Editing a nanobody against a methyltransferase

The target, a type 11 methyltransferase from Eubacteriales (possibly one domain of it): MEDVISQGAKVLKPKGRFYMVHRPFRLAEIMSLMVKYRIEPKRMRLVYPYVQKEPNMVLIEGLRGGNSRMTVEKPLIVYKQPGVYTEEILEIYGQERKK

The starting nanobody: QVQLVESGGGLVQAGGSLRLSCAASGSNLLPLMQGWYRQAPGKQRELVATIPIFGDIDYADSVKGRFTISRDNAKNTVYLQMNSLKPEDTAVYYCRHIKLPVTRYSDYWGQGTQVTVSS

This is the structural model for those sequences.
Amino acid sequence: MEDVISQGAKVLKPKGRFYMVHRPFRLAEIMSLMVKYRIEPKRMRLVYPYVQKEPNMVLIEGLRGGNSRMTVEKPLIVYKQPGVYTEEILEIYGQERKK
Amino acid sequence: QVQLVESGGGLVQAGGSLRLSCAASGSNLLPLMQGWYRQAPGKQRELVATIPIFGDIDYADSVKGRFTISRDNAKNTVYLQMNSLKPEDTAVYYCRHIKLPVTRYSDYWGQGTQVTVSS
């Protein structure tokens, strides 16, 4: 974990953006390491398999040299029911919705 | 800037096998969805296989049981193993990545690699 964030910080331009996809259970460690290496966490989005389940992934955006202030975006819900993608997922994957 | 580099295309006899590779550069962000598409001369581009982070692997009916999509996240590379090749599989094969950093997604395509299956 630390090596990935440290190496990301070394290649970022000033005010460059850093992106990560990871498991939520490492979120505290990820945020701490990002701040340590001057990549301010700016936006995050939790990803849910279903709306009533725990999130299983997190999308994170950081800004090199950014000021503290983070936005938690609306959740990304993958399925509305087993085998049926939500409309947002269908749009992102470029799949046409069936009636 | 994301760049996709395809490799592994070529000429092969019917019944043969090829493995296509698509390596991504310019970003360490894991793609939300990776896929292979193909276009034969005079035809529209068609889906061959997709492997999303969130969801199920999908295959075109014409390739089910013969083709396998897989990925190696450590190498940031997606593969298409093509077995039991037929002349009808002759096409330019394109790699596609969809990235979703947080809210806005981006769609990337490779330049394509030719696959020619001789009878």
């Amino acid at each position: 974990m630390e090596d990935v964030i440290s190496q990301g910080a070394k290649v970022l331009k000033p005010k460059g953006r850093f992106y990560m996809v990871h498991r939520p259970f490492r979120l505290a460690e990820i945020m701490s390491l990002m701040v340590k290496y001057r990549i301010e966490p700016k936006r995050m989005r939790l990803v849910y398999p279903y709306v009533q389940k725990e999130p299983n992934m997190v999308l994170i955006e950081g800004l090199r040299g950014g000021n503290s202030r983070m936005t938690v975006e609306k959740p990304l819900i993958v399925y509305k029911q087993p085998g049926v993608y939500t409309e947002e997922i269908l749009e992102i994957y470029g799949q046409e919705r069936k009636k | 800037q994301v760049q996709l580099v395809e490799s592994g295309g070529g000429l092969v006899q019917a019944g043969g096998s090829l493995r296509l590779s698509c390596a991504a550069s310019g970003s360490n962000l894991l793609p939300l969805m990776q896929g292979w598409y193909r276009q034969a001369p005079g035809k529209q581009r068609e889906l061959v296989a997709t492997i999303p982070i969130f969801g199920d692997i999908d295959y075109a009916d014409s390739v089910k049981g013969r083709f396998t999509i897989s990925r190696d996240n450590a190498k940031n590379t997606v593969y298409l193993q093509m077995n039991s090749l037929k002349p009808e599989d002759t096409a330019v094969y394109y790699c596609r990545h969809i990235k979703l950093p947080v809210t806005r997604y981006s769609d990337y395509w490779g330049q394509g690699t030719q696959v020619t299956v001789s009878s």

The site spans target strands bearing Tyr19, Val21, Arg45 and Leu59, loops bearing Val78 and Tyr79, and a helical stretch including Ile92, Tyr93 and Glu96. Nothing here is measured: the structures and all effects on binding are a model's predictions.

Numbering is sequential along each chain, with no antibody scheme. Edited residues belong to the binder, and the residues they touch belong to the target. Each trial is compared with the parent sequence, meaning the best design so far.

Problem 1. Pro52 in CDR2 rests on target Tyr93, and Pro101 in CDR3 grazes Tyr19. Do Pro52 to Arg and Pro101 to Phe improve predicted affinity?

Solution. Yes, predicted affinity improves, and both edits enter the parent sequence. The pose shifts. Arg52 lies against target Tyr85 and Tyr93 and forms a salt bridge with Glu96, while Phe101 packs on Tyr19. Either the charge pairing or the added aromatic surface could be responsible.

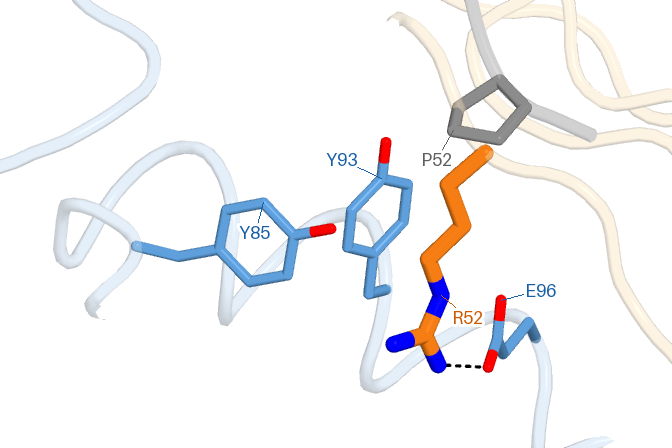
Pro52 to Arg beside target Tyr85, Tyr93 and Glu96, with the old side chain gray, the new one orange and target residues blue. In every panel, a dashed line is a polar contact in that particular model; the text follows the consensus of the predictions, so the two can differ.

Problem 2. Leu100 in CDR3 packs against target Leu59. Is Leu100 to Tyr bad news for binding?

Solution. Yes, predicted binding suffers, so Leu100 stays. The tyrosine hydrogen bonds to target Arg45 and Glu88 and touches Leu59, Leu76 and Ile92, but binder Val102 loses its backbone hydrogen bond to Arg45. The larger ring may gain its contacts by displacing the loop.

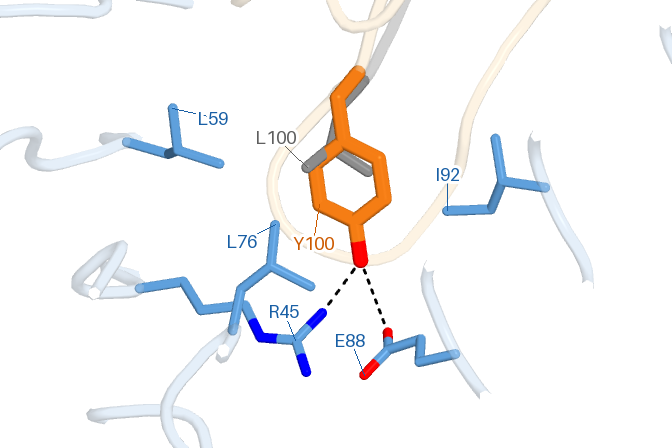
Leu100 to Tyr among target Arg45, Leu59, Leu76, Glu88 and Ile92.

Problem 3. Leu29 in CDR1 touches target Tyr19, Thr50 in CDR2 grazes Glu96, and Leu100 meets Leu59. Arg96 in CDR3 hydrogen bonds to the target backbone at Gln95, Glu96 and Lys98. Briefly, how do Leu29 to Ala, Thr50 to Arg, Arg96 to Asn and Leu100 to Ile affect binding?

Solution. They have little predicted effect and are set aside. Ile100 keeps target Leu59, Ala29 only brushes Val21, and Arg50 and Asn96 find no stable partner. Several bonds to target Glu96 disappear, so the contacts do not explain the tie.

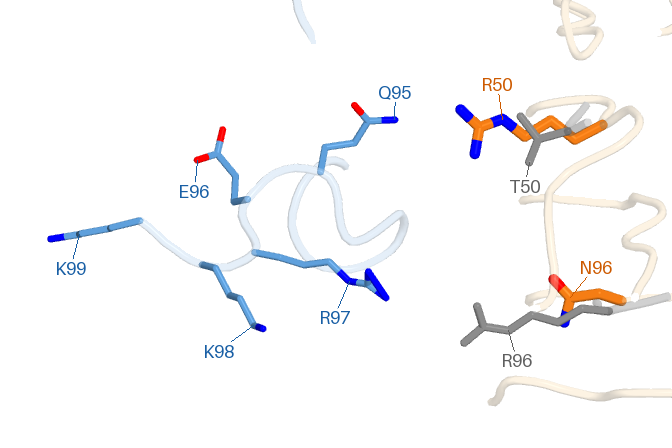
Arg96 to Asn and Thr50 to Arg near target Gln95, Glu96, Arg97 and Lys98.

Problem 4. Arg52 pairs with target Glu96, and Phe54 in CDR2 sits among Pro49, Asn56, Val78 and Tyr79. Phe101 touches Tyr19, and Thr103 in CDR3 touches Glu73. Would Arg52 to Lys, Phe54 to Asn, Phe101 to Pro and Thr103 to Val make binding worse or better?

Solution. Neither, by prediction, and the parent sequence stands. Lys52 lacks the salt bridge but keeps target Tyr93, Asn54 hydrogen bonds to Tyr79, and Pro101 and Val103 retain the old partners. None of the four replaced side chains seems indispensable here, though the edits could offset one another.

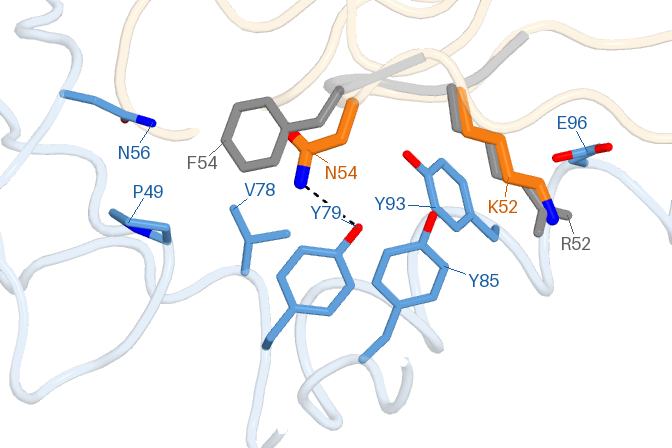
Phe54 to Asn and Arg52 to Lys near target Val78, Tyr79, Tyr93 and Glu96.

Problem 5. Asp107 in CDR3 has no lasting contact with the target. Does Asp107 to Arg improve predicted affinity?

Solution. Yes, it does, and Arg107 joins the parent sequence. It forms a salt bridge with target Glu96 and hydrogen bonds to Gln95 and the Ile92 backbone. Binder Arg96 also pairs with that glutamate, while Arg52 lets go. A long, positive side chain probably suits this acidic spot better than a short, negative one.

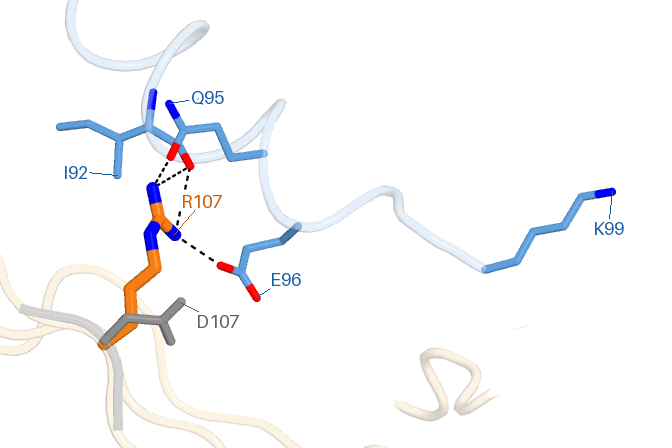
Asp107 to Arg beside target Ile92, Gln95 and Glu96.

Problem 6. Phe54 still packs on target Pro49, Asn56, Val78 and Tyr79. Is Phe54 to Tyr bad news for binding?

Solution. No, the prediction is neutral, and Phe54 stays. Tyrosine keeps that packing and adds a hydrogen bond to target Asn56. The new bond may only repay the cost of taking a hydroxyl out of water.

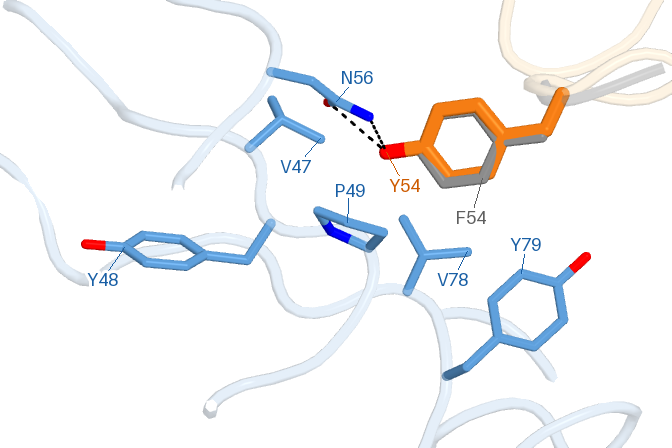
Phe54 to Tyr among target Pro49, Asn56, Val78 and Tyr79.

Problem 7. In CDR1, Asn28 bonds to the backbone of target Val21, Leu29 touches Tyr19, and Leu30 covers Val21, Met57 and Leu59. Thr103 hydrogen bonds to Arg43 and touches Glu73. In short, what do Asn28 to Gly, Leu29 to Ile, Leu30 to Phe and Thr103 to Leu do to binding?

Solution. They improve it in the model, and all four are carried forward. Gly28 pairs backbone to backbone with target Met20, Ile29 and Phe30 keep their predecessors' partners, and Leu103 makes only glancing contact. CDR1 may now fit the hydrophobic strand surface better, but no single edit can be credited.

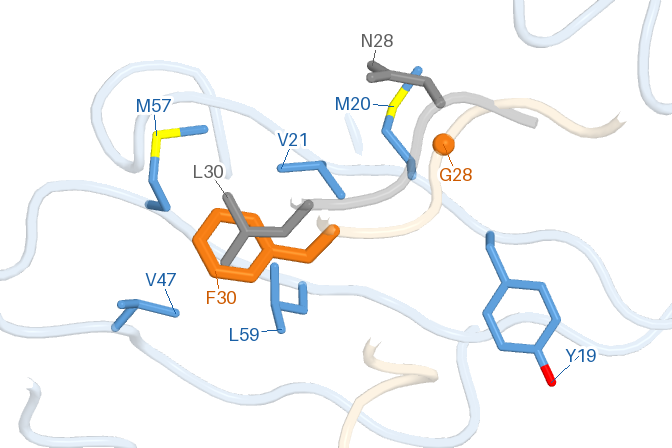
Leu30 to Phe and Asn28 to Gly by target Met20, Val21, Met57 and Leu59.

Problem 8. Arg104 in CDR3 holds no steady contact with the target. Would Arg104 to Gly make binding worse or better?

Solution. Much worse, the model predicts, and the edit is dropped. Glycine has no partner either, but binder Ile29 and Phe101 leave target Tyr19, and Val102 loses its backbone bond to Arg45. Glycine's flexibility may unsettle the loop that positions these contacts.

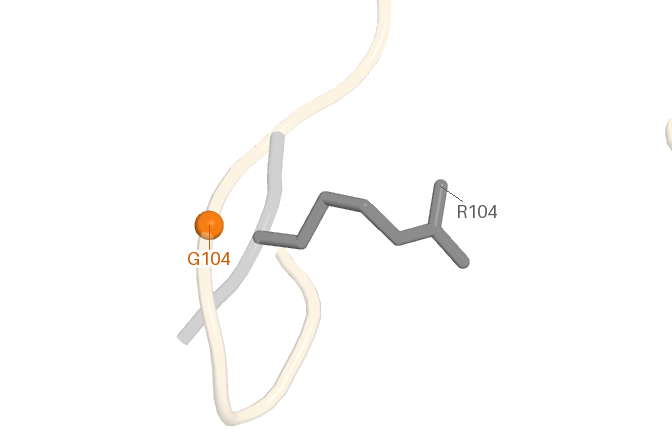
Arg104 to Gly, with no target residue near enough to draw.

Problem 9. Leu100 rests on target Leu59, and Arg107 engages Ile92, Gln95 and Glu96. Do Leu100 to Pro and Arg107 to Tyr improve predicted affinity?

Solution. No, it drops sharply, and neither is kept. Pro100 still touches target Leu59, but Tyr107 retains only the Ile92 backbone bond, and CDR1 loses several strand contacts. The missing charge, proline's constraint on the backbone, or both may be to blame.

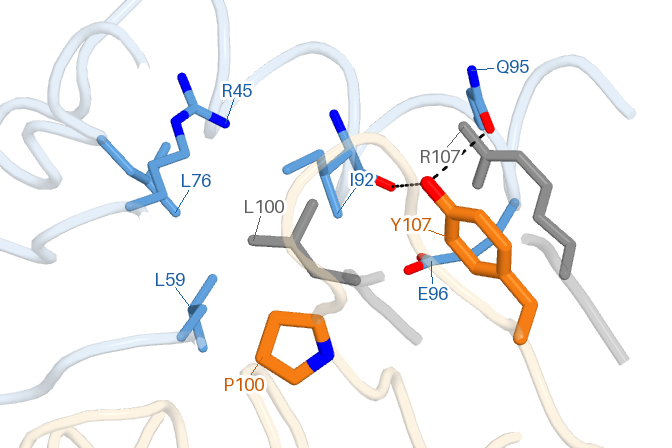
Arg107 to Tyr and Leu100 to Pro near target Leu59, Ile92, Gln95 and Glu96.

Problem 10. Ile29 touches target Tyr19, Met33 in CDR1 touches Glu96, Ile98 in CDR3 lies on Ile92 and Glu96, and Leu100 meets Leu59. Are Ile29 to Val, Met33 to Phe, Ile98 to Asn and Leu100 to Val bad news for binding?

Solution. Yes, predicted binding suffers badly, and the parent sequence stands. The model cannot place this binder reliably, so there are no new contacts to read. Shrinking three hydrophobic side chains and making one of them polar could be the cause, as could the bulkier Phe33.

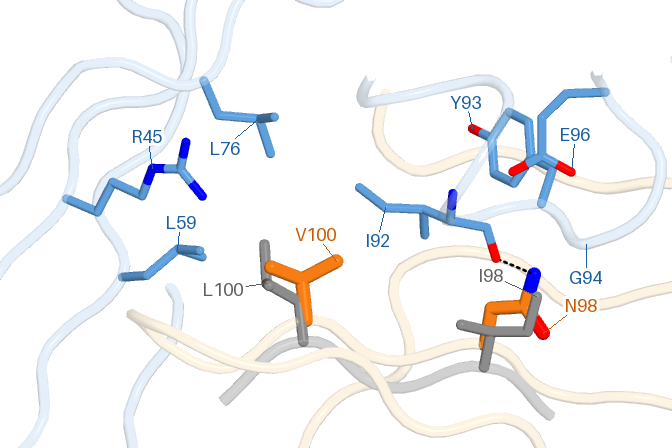
Ile98 to Asn and Leu100 to Val near target Leu59, Ile92 and Glu96.

Problem 11. Ser27 in CDR1 grazes target Tyr19, and Phe54 contacts Val47, Pro49, Asn56, Val78 and Tyr79. Ile98 lies on Ile92 and Glu96, and Leu100 on Leu59. Briefly, how do Ser27 to Gly, Phe54 to Ile, Ile98 to Trp and Leu100 to Phe affect binding?

Solution. They greatly impair predicted binding and are discarded. The pose moves, and CDR1 loses strand contacts. Ile54 keeps only target Val78, Trp98 lies on Gln95 and Glu96, and Phe100 trades Leu59 for Ile92. Crowding by the two new rings is one possible cause.

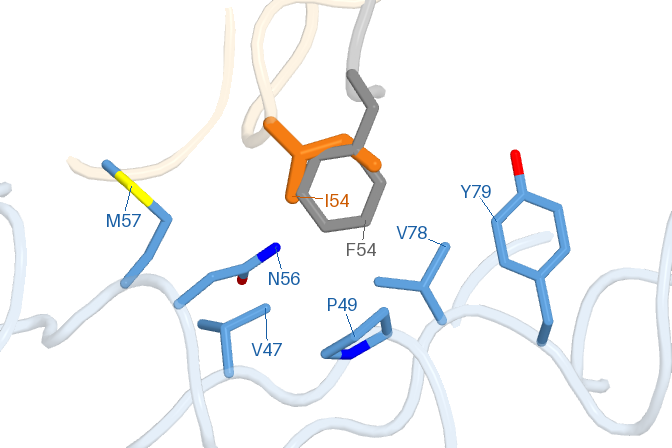
Phe54 to Ile among target Val47, Pro49, Asn56, Val78 and Tyr79.

Problem 12. Gly28 bonds to target Met20, Phe30 covers Val21, Met57 and Leu59, Arg52 rests on Tyr93, and Phe101 on Tyr19. Would Gly28 to Asn, Phe30 to Leu, Arg52 to Pro and Phe101 to Pro make binding worse or better?

Solution. Far worse by prediction, so these returns to the starting residues are rejected. In a shifted pose, Pro52 keeps target Tyr93, but Asn28 has no stable partner, and Leu30 and Pro101 barely reach the target. Since trial 4 tolerates Pro101, the other edits or the combination probably matter more.

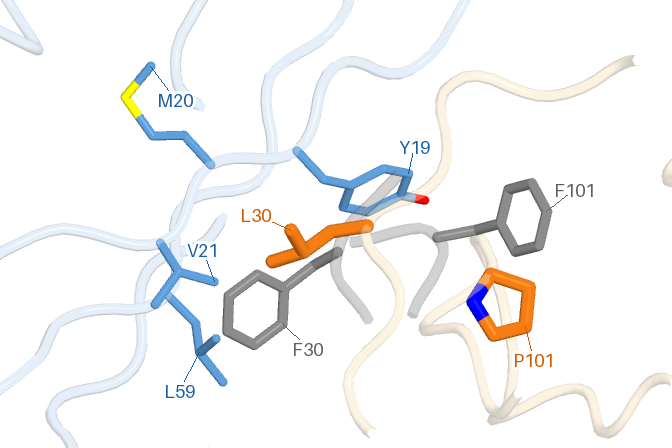
Phe30 to Leu and Phe101 to Pro near target Tyr19, Val21 and Leu59, with the old binder laid onto the new pose.

Problem 13. Asp58 in CDR2 forms a salt bridge with target Arg97, while Arg104 has no steady partner. Do Asp58 to Ser and Arg104 to Gly improve predicted affinity?

Solution. No, it drops, and the parent sequence stays. Neither new residue holds the target, and CDR1 loses Met20 and Tyr19 as partners. Gly104 alone gives a larger drop in trial 8, so this loss cannot be pinned on the broken salt bridge.

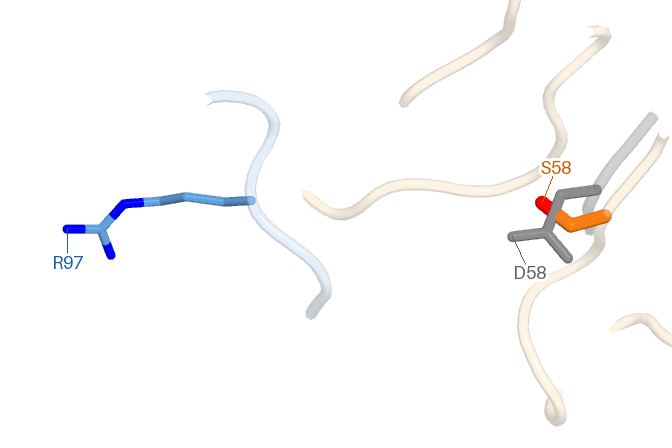
Asp58 to Ser beside target Arg97.

Problem 14. Val102 in CDR3 nestles against target Met44, Leu59, Ile60 and Glu61, with a backbone bond to Arg45. Is Val102 to Gln bad news for binding?

Solution. Yes, predicted binding suffers severely, so Val102 stays. Glutamine touches only target Tyr19, and CDR1 contacts slip too. This niche seems to suit a compact, nonpolar side chain that lets the backbone come close.

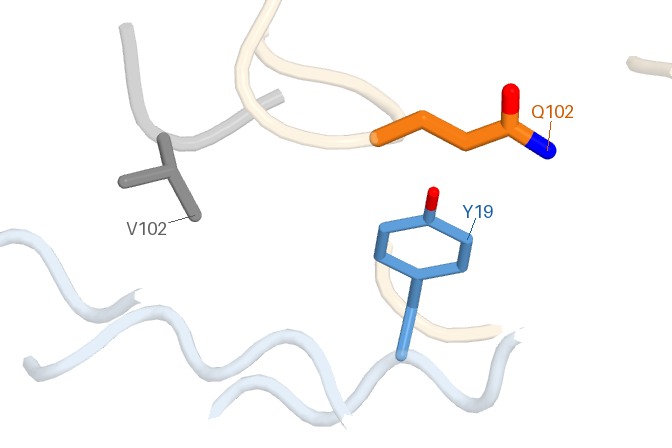
Val102 to Gln near target Tyr19, with the old binder laid onto the new pose.

Problem 15. Leu32 in CDR1 packs on target Ile92 and makes a backbone hydrogen bond to Tyr93. In short, what does Leu32 to Gly do to binding?

Solution. It impairs predicted binding greatly and is not kept. Glycine loses both contacts, the pose shifts, and binder residues 28 to 30 give up strand contacts. Leucine probably both anchors CDR1 to the helix and steadies the loop.

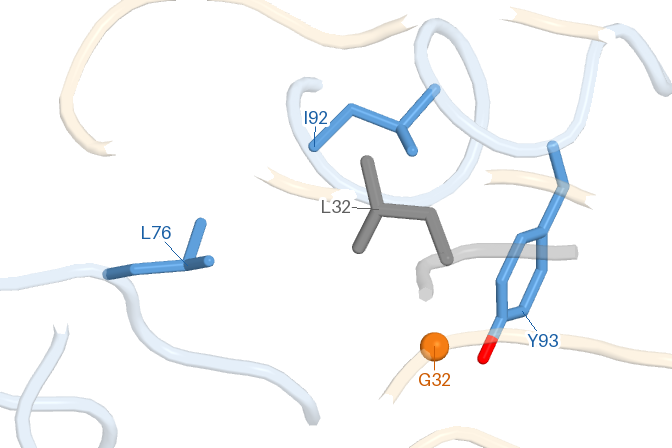
Leu32 to Gly near target Leu76, Ile92 and Tyr93.

Problem 16. Arg52 rests on target Tyr93, close to the like charge of Arg97, and Arg107 engages Ile92, Gln95 and Glu96. Would Arg52 to Gln and Arg107 to His make binding worse or better?

Solution. Much worse in the model, and both are dropped. Gln52 hydrogen bonds to target Tyr79. His107 keeps the Ile92 backbone bond and touches Tyr93 but loses Gln95 and Glu96. The missing salt bridge is a plausible cause, consistent with trials 5 and 9, though Gln52 may contribute.

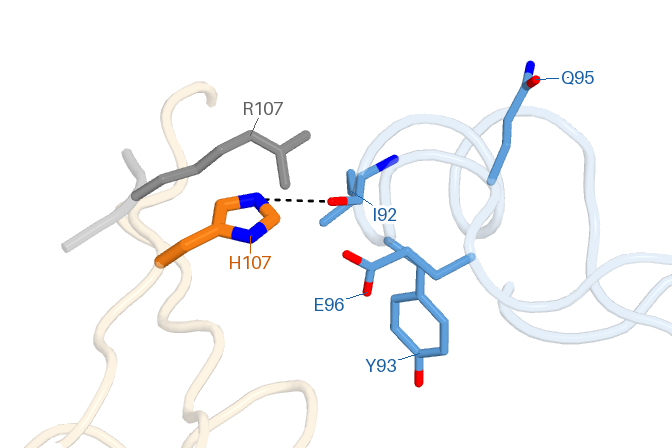
Arg107 to His beside target Ile92, Tyr93, Gln95 and Glu96.

The best design overall comes from trial 7 and combines the edits of trials 1, 5 and 7. It is predicted to bind far better than the start, with a confidently modelled interface.

Its sequence: QVQLVESGGGLVQAGGSLRLSCAASGSGIFPLMQGWYRQAPGKQRELVATIRIFGDIDYADSVKGRFTISRDNAKNTVYLQMNSLKPEDTAVYYCRHIKLFVLRYSRYWGQGTQVTVSS

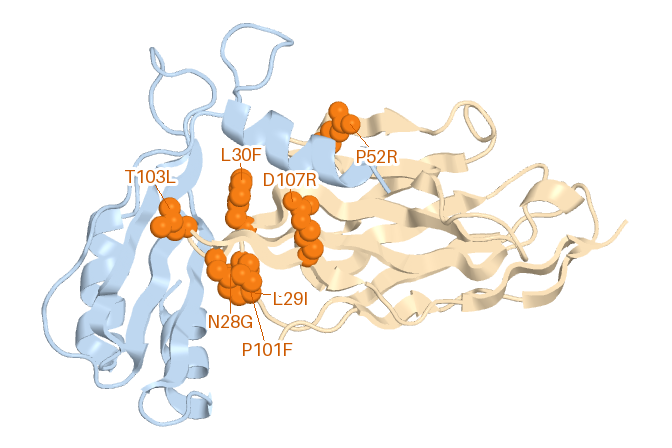
The final complex, with the target pale blue, the binder pale orange and side chains that differ from the start as orange spheres.

The predictions favor a binder that holds the target's strands and helix together. On the strands, they favor compact, nonpolar Val102 with its backbone bonded to target Arg45, and a medium aliphatic side chain at binder position 100 against Leu59. Gly28, Ile29 and Phe30 are favored as a group along target Tyr19 to Val21.

On the helix, they favor hydrophobic Leu32 against target Ile92, where Ile98 also packs, and the long, positive Arg107 reaching Glu96. Binder position 54, near target Val78 and Tyr79, accepts either Phe or Tyr.

The changes to avoid, by prediction, are glycine at binder positions 32 and 104, glutamine at 102, tyrosine at 100 and probably the loss of charge at 107. An extra hydrogen bond need not help, and a residue that never holds the target may still support those that do.